Client: The target is the flagellar protein FliT from Gluconobacter: MAQVELAVLLEGMAMQYAKAFSECRRLEAILLDACCQKEGTSLQGLDVLMQELEQMSVLCHRLSMQSDVQGVQISDRAIEHLTLSHLRGVLRGRPIASYAAGADVELF

The starting nanobody, numbered sequentially along its chain, is: QLQLVESGGGLVQAGGSMRLSCAASRNADILLMGWHRQAPGKQRELVAKILLEYPYYADSVKGRFTISRDNTKNTVYLQMNSLKVEDTAVYYCAARTADDPYRYWGQGTQVTVSS

The predicted pose of the binder on its target:
Amino acid sequence: MAQVELAVLLEGMAMQYAKAFSECRRLEAILLDACCQKEGTSLQGLDVLMQELEQMSVLCHRLSMQSDVQGVQISDRAIEHLTLSHLRGVLRGRPIASYAAGADVELF
Amino acid sequence: QLQLVESGGGLVQAGGSMRLSCAASRNADILLMGWHRQAPGKQRELVAKILLEYPYYADSVKGRFTISRDNTKNTVYLQMNSLKVEDTAVYYCAARTADDPYRYWGQGTQVTVSS
């Protein structure tokens, strides 16, 4: 019954992949600062993961911008079953209007 | 809660250039920032947005406008070159964070291009 815009879902996915990428970068920096003594040693598994997350983020974002994706509606069922409530929110994308001088910041 | 403050708008002659700035009110991890515009009597439309370091542009501005950001200042910029009368609009800054289902908007700044 409930519908979600495909473009909004894809933008949300792009943002979640970007968040994961940023967290991996932060963890890599911590690990390299804390323990790595060998020059040139990288965390190769982490490097591969970061590249995949970054590329998935870029892909999802570009798809969200495509004209043949705009206006497409899909069932909300797959999102409804996710257990993390903030993830459901980001993927559904709740627009809020926020103006510095004339409008309130939208809250939950 | 996130507030966005635009600056840099004004009056410019066709063919000219202008740079808009938008600063976020707190030092947060803002992943997506961008610019939309609304001309008189028209619906608000996307102009450009940037996720991480990857910019995306509406076809109408590609090659003339450049979006960039300074993550140390939580600020996004829109460099507008070769301005046309049809670029006249109120320009709005927009942002999203990854932990928040909301999209935040600034108040807007007027850009007027005269012939």

Consultant: Every structure and binding effect discussed here is computed rather than measured.

Client: What does Tyr104Thr do? In the binder's CDR3, Tyr104 rests against target Val105.

Consultant: Predicted affinity is about the same, so the starting design remains the reference, the best so far. The binder shifts, and Thr104 finds no lasting partner, which suggests the aromatic contact is dispensable.

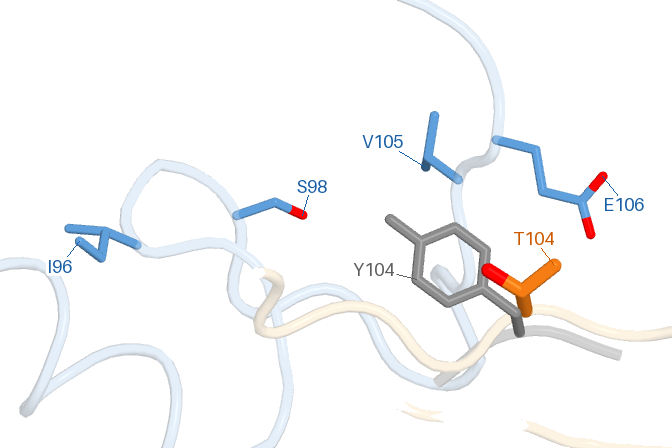
Tyr104Thr near target Val105 and Glu106, with the old side chain gray, the new one orange and target residues blue. Dashes in these pictures mark polar contacts in a single prediction; the text goes by what most predictions agree on, which may be fewer bonds.

Client: And Ala98Asn/Tyr102Asn, also in CDR3? Ala98 touches target Lys19, while Tyr102 lies against target Ile96 and Leu107.

Consultant: The pair is predicted to improve binding and becomes the reference. In a shifted pose, Asn98 still meets target Lys19, Asn102 grazes target Arg94, and binder Tyr104 leaves target Val105. These contacts don't explain the gain, and neither substitution can be credited alone.

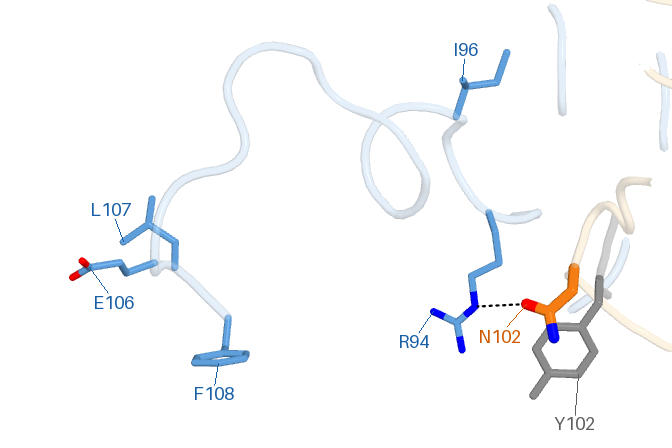
Tyr102Asn among target Arg94, Ile96 and Leu107.

Client: Arg96 in CDR3 forms a salt bridge with target Glu11, leans on target Met15 and hydrogen-bonds to the backbone of target Val90. What about Arg96Tyr?

Consultant: Predicted affinity decreases. Tyrosine keeps only target Met15, and as the binder moves, its Leu32, Leu51 and Pro101 lose contacts too. A neutral ring probably cannot replace a positive charge beside the target's glutamate.

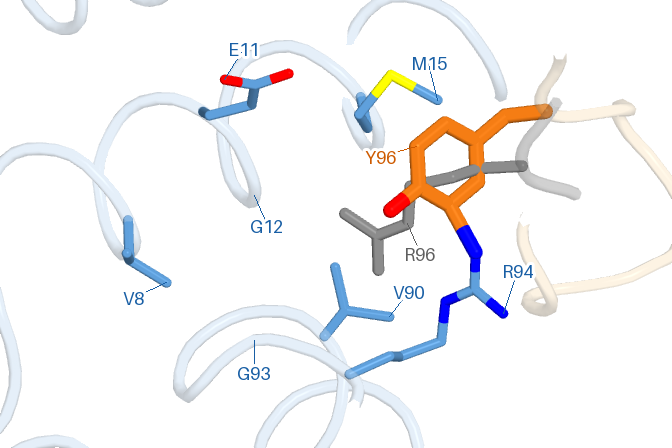
Arg96Tyr with target Glu11, Met15 and Val90.

Client: How does Pro101Met fare? This CDR3 proline sits against target Gly89 and Arg94, sharing a backbone hydrogen bond with the latter.

Consultant: It is expected to hurt. Methionine reaches target Met15 and Val90 instead, the pose changes, and binder Arg96 loses its bond to target Val90. Proline's rigidity may help hold the loop in place.

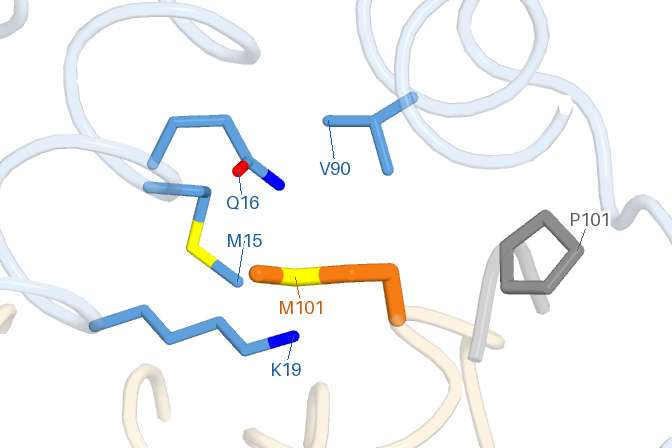
Pro101Met near target Met15 and Val90, with the old binder laid onto the new pose.

Client: What about Arg96Lys, at the arginine touching target Glu11, Met15 and Val90?

Consultant: Predicted binding hardly changes, and the reference keeps arginine. Lysine retains the salt bridge and the contact with target Met15, while a shifted pose brings in target Phe108 and the backbone of target Glu106. Binder Arg103 loses its own bridge to target Glu11. Positive charge seems to be the main requirement at binder position 96.

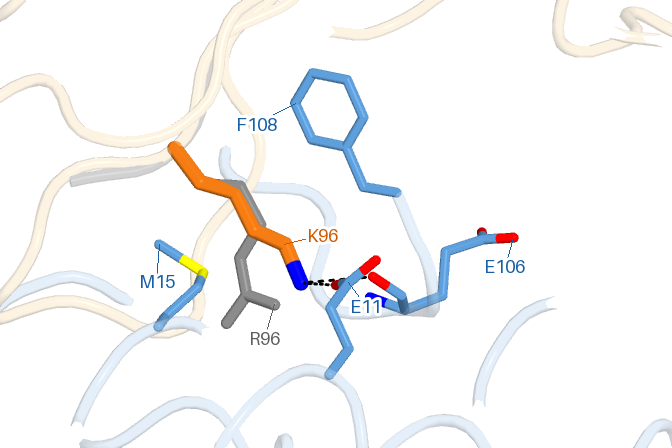
Arg96Lys with target Glu11, Met15, Glu106 and Phe108, the old binder overlaid on the new pose.

Client: Consider Leu51Ser/Glu53Trp/Arg103Asn. In CDR2, Leu51 nestles among target Ala14, Met15, Ala18 and His61, and Glu53 lies near the like-charged target Glu54. Arg103 in CDR3 pairs with target Glu11.

Consultant: Predicted affinity decreases sharply. The model cannot place this variant reliably, so its contacts are unknown. Removing both hydrophobic packing and a salt bridge is a plausible cause, though the effects cannot be separated.

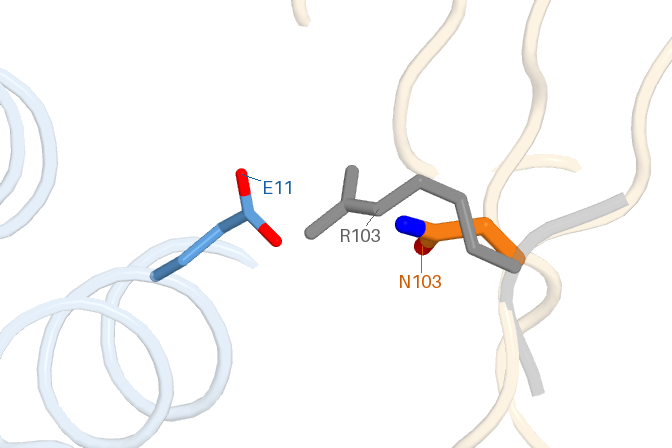
Arg103Asn beside target Glu11, with the variant laid onto the earlier design's pose.

Client: And Asp29Trp/Arg96Ile/Thr97Phe? Asp29 in CDR1 pairs with target Lys19 but lies near target Glu23. Arg96 bridges to target Glu11, and Thr97 brushes target Met15.

Consultant: This is predicted to impair binding severely. The binder moves, with Trp29 against target Ser22, Ile96 keeping only target Met15, and Phe97 lacking a steady partner. Framework Leu46 also leaves target Met65. Hydrophobic bulk apparently fails to replace the lost charge pairs.

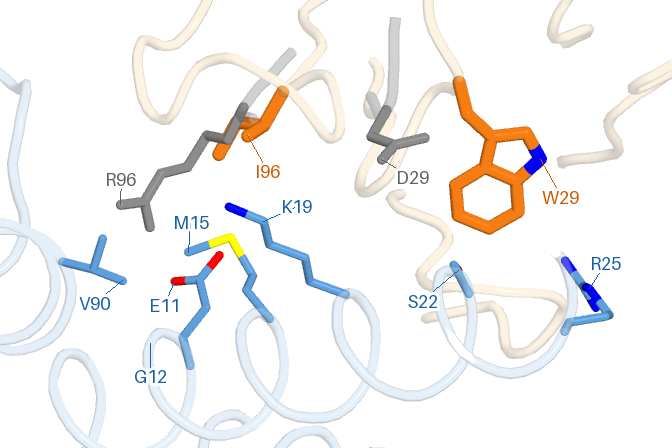
Arg96Ile and Asp29Trp with target Glu11, Met15, Lys19 and Ser22.

Client: Tyr56 in CDR2 lies across target His61, Arg62 and Met65. What happens with Tyr56Ser?

Consultant: Predicted affinity increases, making this the reference. Serine still touches target His61 and Met65. The backbone of binder Tyr54 gains a hydrogen bond to target His61 as binder Lys49 loses one, and binder Asp99 now pairs with target Lys19 and touches target His86. A smaller side chain may let CDR2 settle better against the helix.

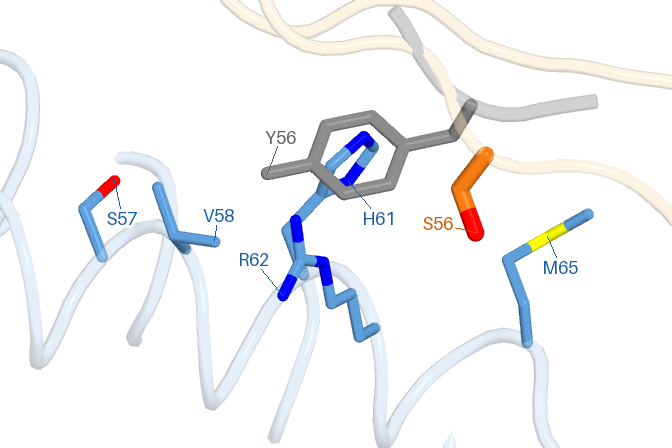
Tyr56Ser facing target His61, Arg62 and Met65.

Client: What of Asn98Ala/Pro101Asn/Asn102Tyr? In the reference, Asn98 touches target Lys19, Pro101 meets target Gly89, and Asn102 hydrogen-bonds to target Arg94.

Consultant: Together they are expected to hurt. In an altered pose, the backbone of Ala98 bonds to target Lys19, Asn101 bonds to the backbone of target His86, and Tyr102 has no stable contact. Binder Asp99 loses its salt bridge. Losing proline, undoing the earlier pair of substitutions, or both could be responsible.

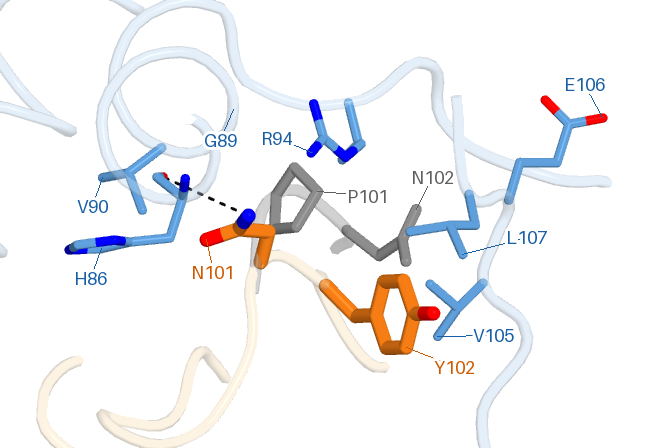
Pro101Asn and Asn102Tyr near target His86, Gly89 and Arg94.

Client: How about Ser56Glu/Arg96Gly/Pro101Tyr? On the target, the serine touches His61 and Met65, the arginine Glu11, Met15 and Val90, and the proline Gly89.

Consultant: The variant is predicted to impair binding. The pose moves, Glu56 gains a salt bridge to target Arg62, and Tyr101 hydrogen-bonds to target Gln16, but Gly96 merely skims target Met15. The new contacts seem insufficient to offset the salt bridges lost by binder Arg96 and Asp99.

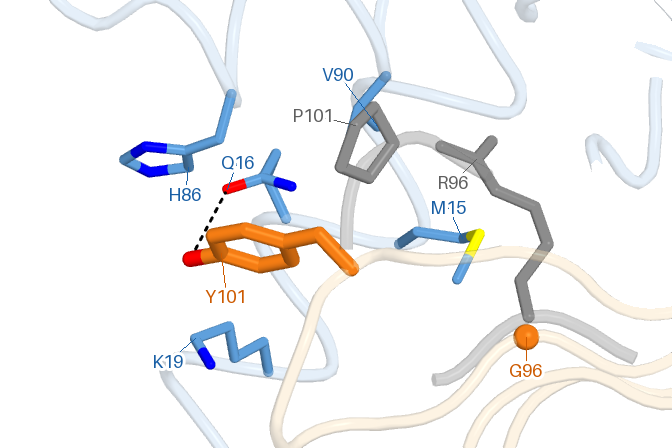
Pro101Tyr and Arg96Gly near target Met15, Gln16 and His86, with the old binder laid onto the new pose.

Client: And Tyr54Arg/Pro55Ser in CDR2? Tyr54 lies against target Glu54 and Val58, hydrogen-bonding to that glutamate and, through its backbone, to target His61. Pro55 grazes the same histidine.

Consultant: Predicted affinity decreases. Arg54 keeps only target Val58 and forms no salt bridge with target Glu54, while Ser55 remains marginal. Binder Asp99 also loses contacts. A ring may fit this spot better, although removing proline could matter too.

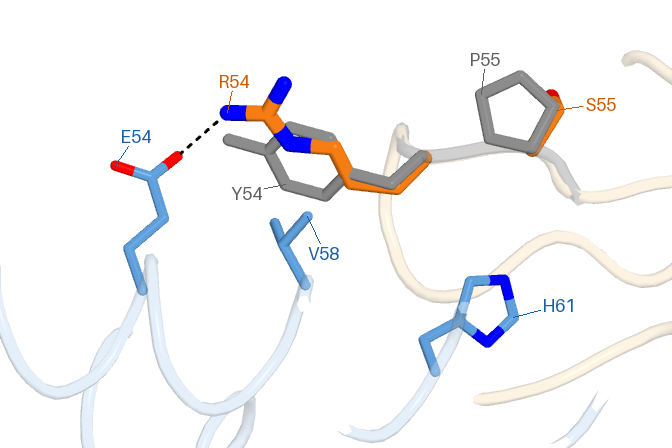
Tyr54Arg/Pro55Ser with target Glu54, Val58 and His61.

Client: What does Ser56Ile/Arg96Ile/Tyr104Leu do? Ser56 meets target His61 and Met65, Arg96 pairs with target Glu11, and Tyr104 now just reaches target Tyr99.

Consultant: It is expected to hurt badly. Binder Ile56 adds contact with target Arg62, but binder Ile96 keeps only target Met15, and Leu104 has no steady partner. As the pose changes, binder Lys49 loses a hydrogen bond to target Ser64. The missing arginine is again a likely contributor.

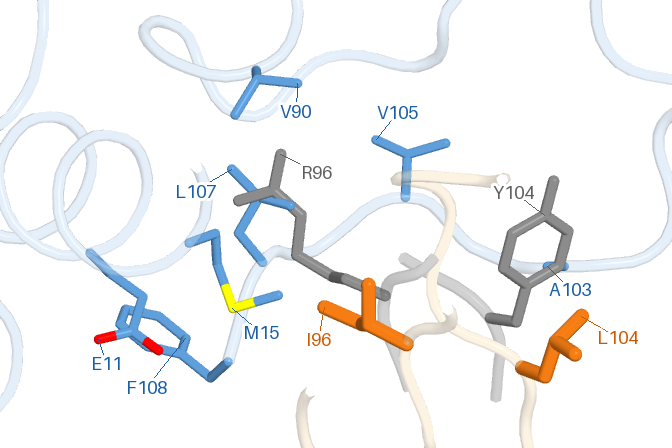
Arg96Ile and Tyr104Leu with target Glu11, Met15, Val90 and Val105.

Client: Take Tyr54His/Thr97Met/Asn98Ala. Tyr54 engages target Glu54, Val58 and His61, Thr97 skims target Met15, and Asn98 rests on target Lys19.

Consultant: This is expected to help, and it becomes the reference. His54 preserves the tyrosine's packing and hydrogen bonds, plausibly because it is another polar ring. Met97 and Ala98 only brush target Met15 and Lys19, respectively. Such similar contacts leave the gain, and each substitution's share of it, unexplained.

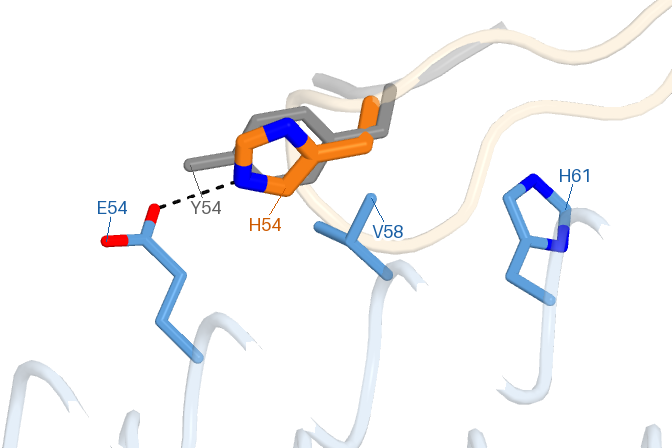
Tyr54His beside target Glu54, Val58 and His61.

Client: What about Arg96Trp, where arginine still contacts target Glu11, Met15 and Val90?

Consultant: There is a large decrease in predicted affinity. Tryptophan retains only target Met15. The binder shifts, breaking the bond from its Lys49 to target Ser64 and a salt bridge between its Glu53 and target Arg25. The ring's bulk probably compounds the loss of charge.

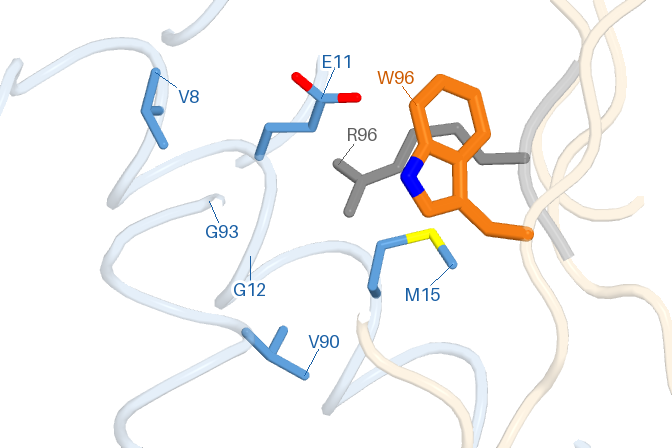
Arg96Trp among target Glu11, Met15 and Val90.

Client: And His54Tyr/Pro101Asn? His54 contacts target Glu54, Val58 and His61, while Pro101 sits on target Gly89.

Consultant: The pair is predicted to impair binding greatly. Tyr54 makes the same contacts as histidine, whereas Asn101 moves onto target Val90 and Ile96 and bonds to the backbone of target Arg94. Binder Leu51, Glu53 and Asp99 lose contacts. Given Pro101Met, I suspect the proline's loss, but this variant doesn't isolate it.

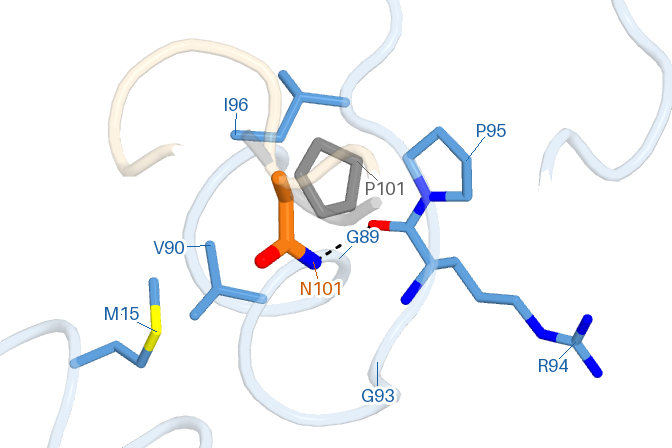
Pro101Asn near target Gly89, Val90, Arg94 and Ile96.

Client: How does Glu53Val/Arg96Trp/Pro101Gln fare? Glu53 pairs with target Arg25, Arg96 with target Glu11, and Pro101 touches target Gly89.

Consultant: Predicted affinity decreases steeply. Both salt bridges vanish in a shifted pose, Trp96 lies against target Met15, and Val53 and Gln101 make only glancing contacts. Arg96Trp alone causes a large predicted loss, so it could account for much of this.

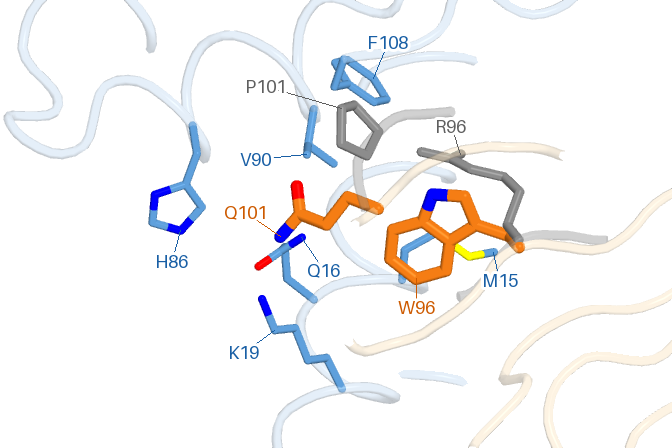
Arg96Trp and Pro101Gln near target Met15, Lys19 and Val90, the old binder overlaid on the new pose.

Client: Tyr57 in CDR2 only just meets target Met65. What about Tyr57Asp?

Consultant: No real change in binding is predicted, so the reference stands. Aspartate grazes the same methionine, suggesting the position is too peripheral for this change in chemistry to matter.

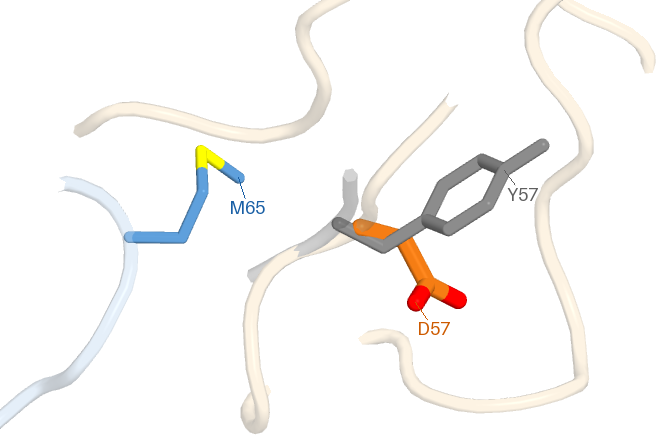
Tyr57Asp beside target Met65.

Client: And Leu52Val? That CDR2 leucine presses against target Ala18.

Consultant: Predicted affinity stays roughly level, and leucine is kept. The shorter valine scarcely reaches target Ala18, binder Glu53 loses its salt bridge, and binder His54 loses its packing against target Glu54. Those contacts appear to contribute little.

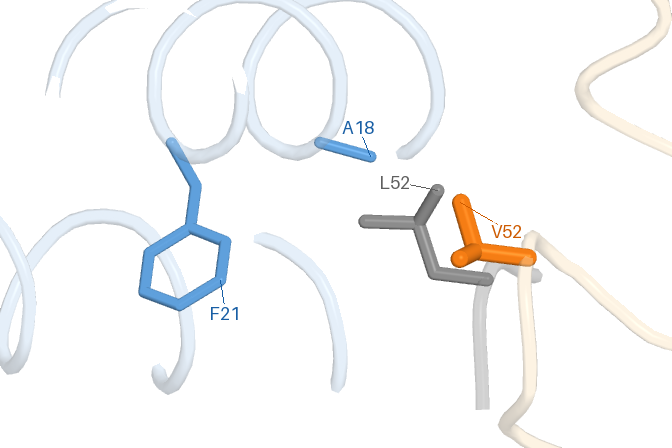
Leu52Val with target Ala18 and Phe21.

Client: Which design is best overall?

Consultant: The one carrying Tyr54His/Tyr56Ser/Thr97Met/Tyr102Asn, with position 98 back at its original alanine. Its predicted binding is far better than the starting design's, and its interface is modelled with confidence.

Its sequence is: QLQLVESGGGLVQAGGSMRLSCAASRNADILLMGWHRQAPGKQRELVAKILLEHPSYADSVKGRFTISRDNTKNTVYLQMNSLKVEDTAVYYCAARMADDPNRYWGQGTQVTVSS

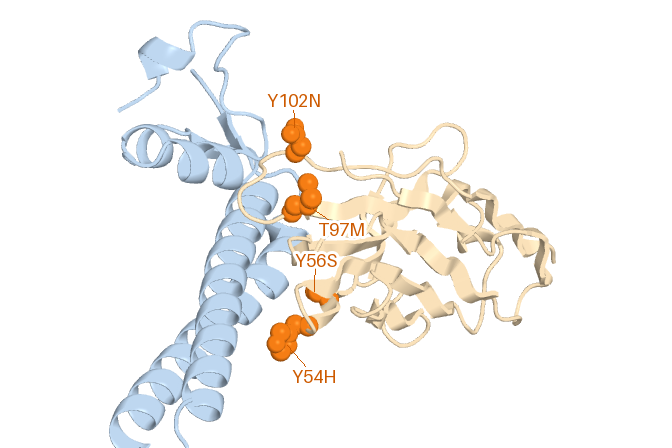
The whole final complex, with the target pale blue, the binder pale orange and side chains that differ from the start as orange spheres.

Client: So what does this target want from a binder?

Consultant: The predictions favor positive charge around target Glu11, supplied by binder Lys49, Arg96 and Arg103. The evidence is clearest at position 96, where lysine is tolerated and every variant with an uncharged residue fares worse. Beside these charges, binder Leu31, Leu32 and Leu51 cover the hydrophobic patch around target Met15, Leu46 meets target Met65, and Asp99 pairs with target Lys19, though none is tested alone.

Along the target helix bearing Glu54, Val58 and His61, the favored designs have a hydrogen-bonding ring at binder position 54 and a small serine at 56. In CDR3 they keep Pro101 against target Gly89, and every variant replacing it has lower predicted affinity. Binder positions 52, 57 and 104 tolerate the single substitutions tried. The predictions argue against trading the charge at 96 for hydrophobic bulk, or giving up the proline at 101 for extra contacts.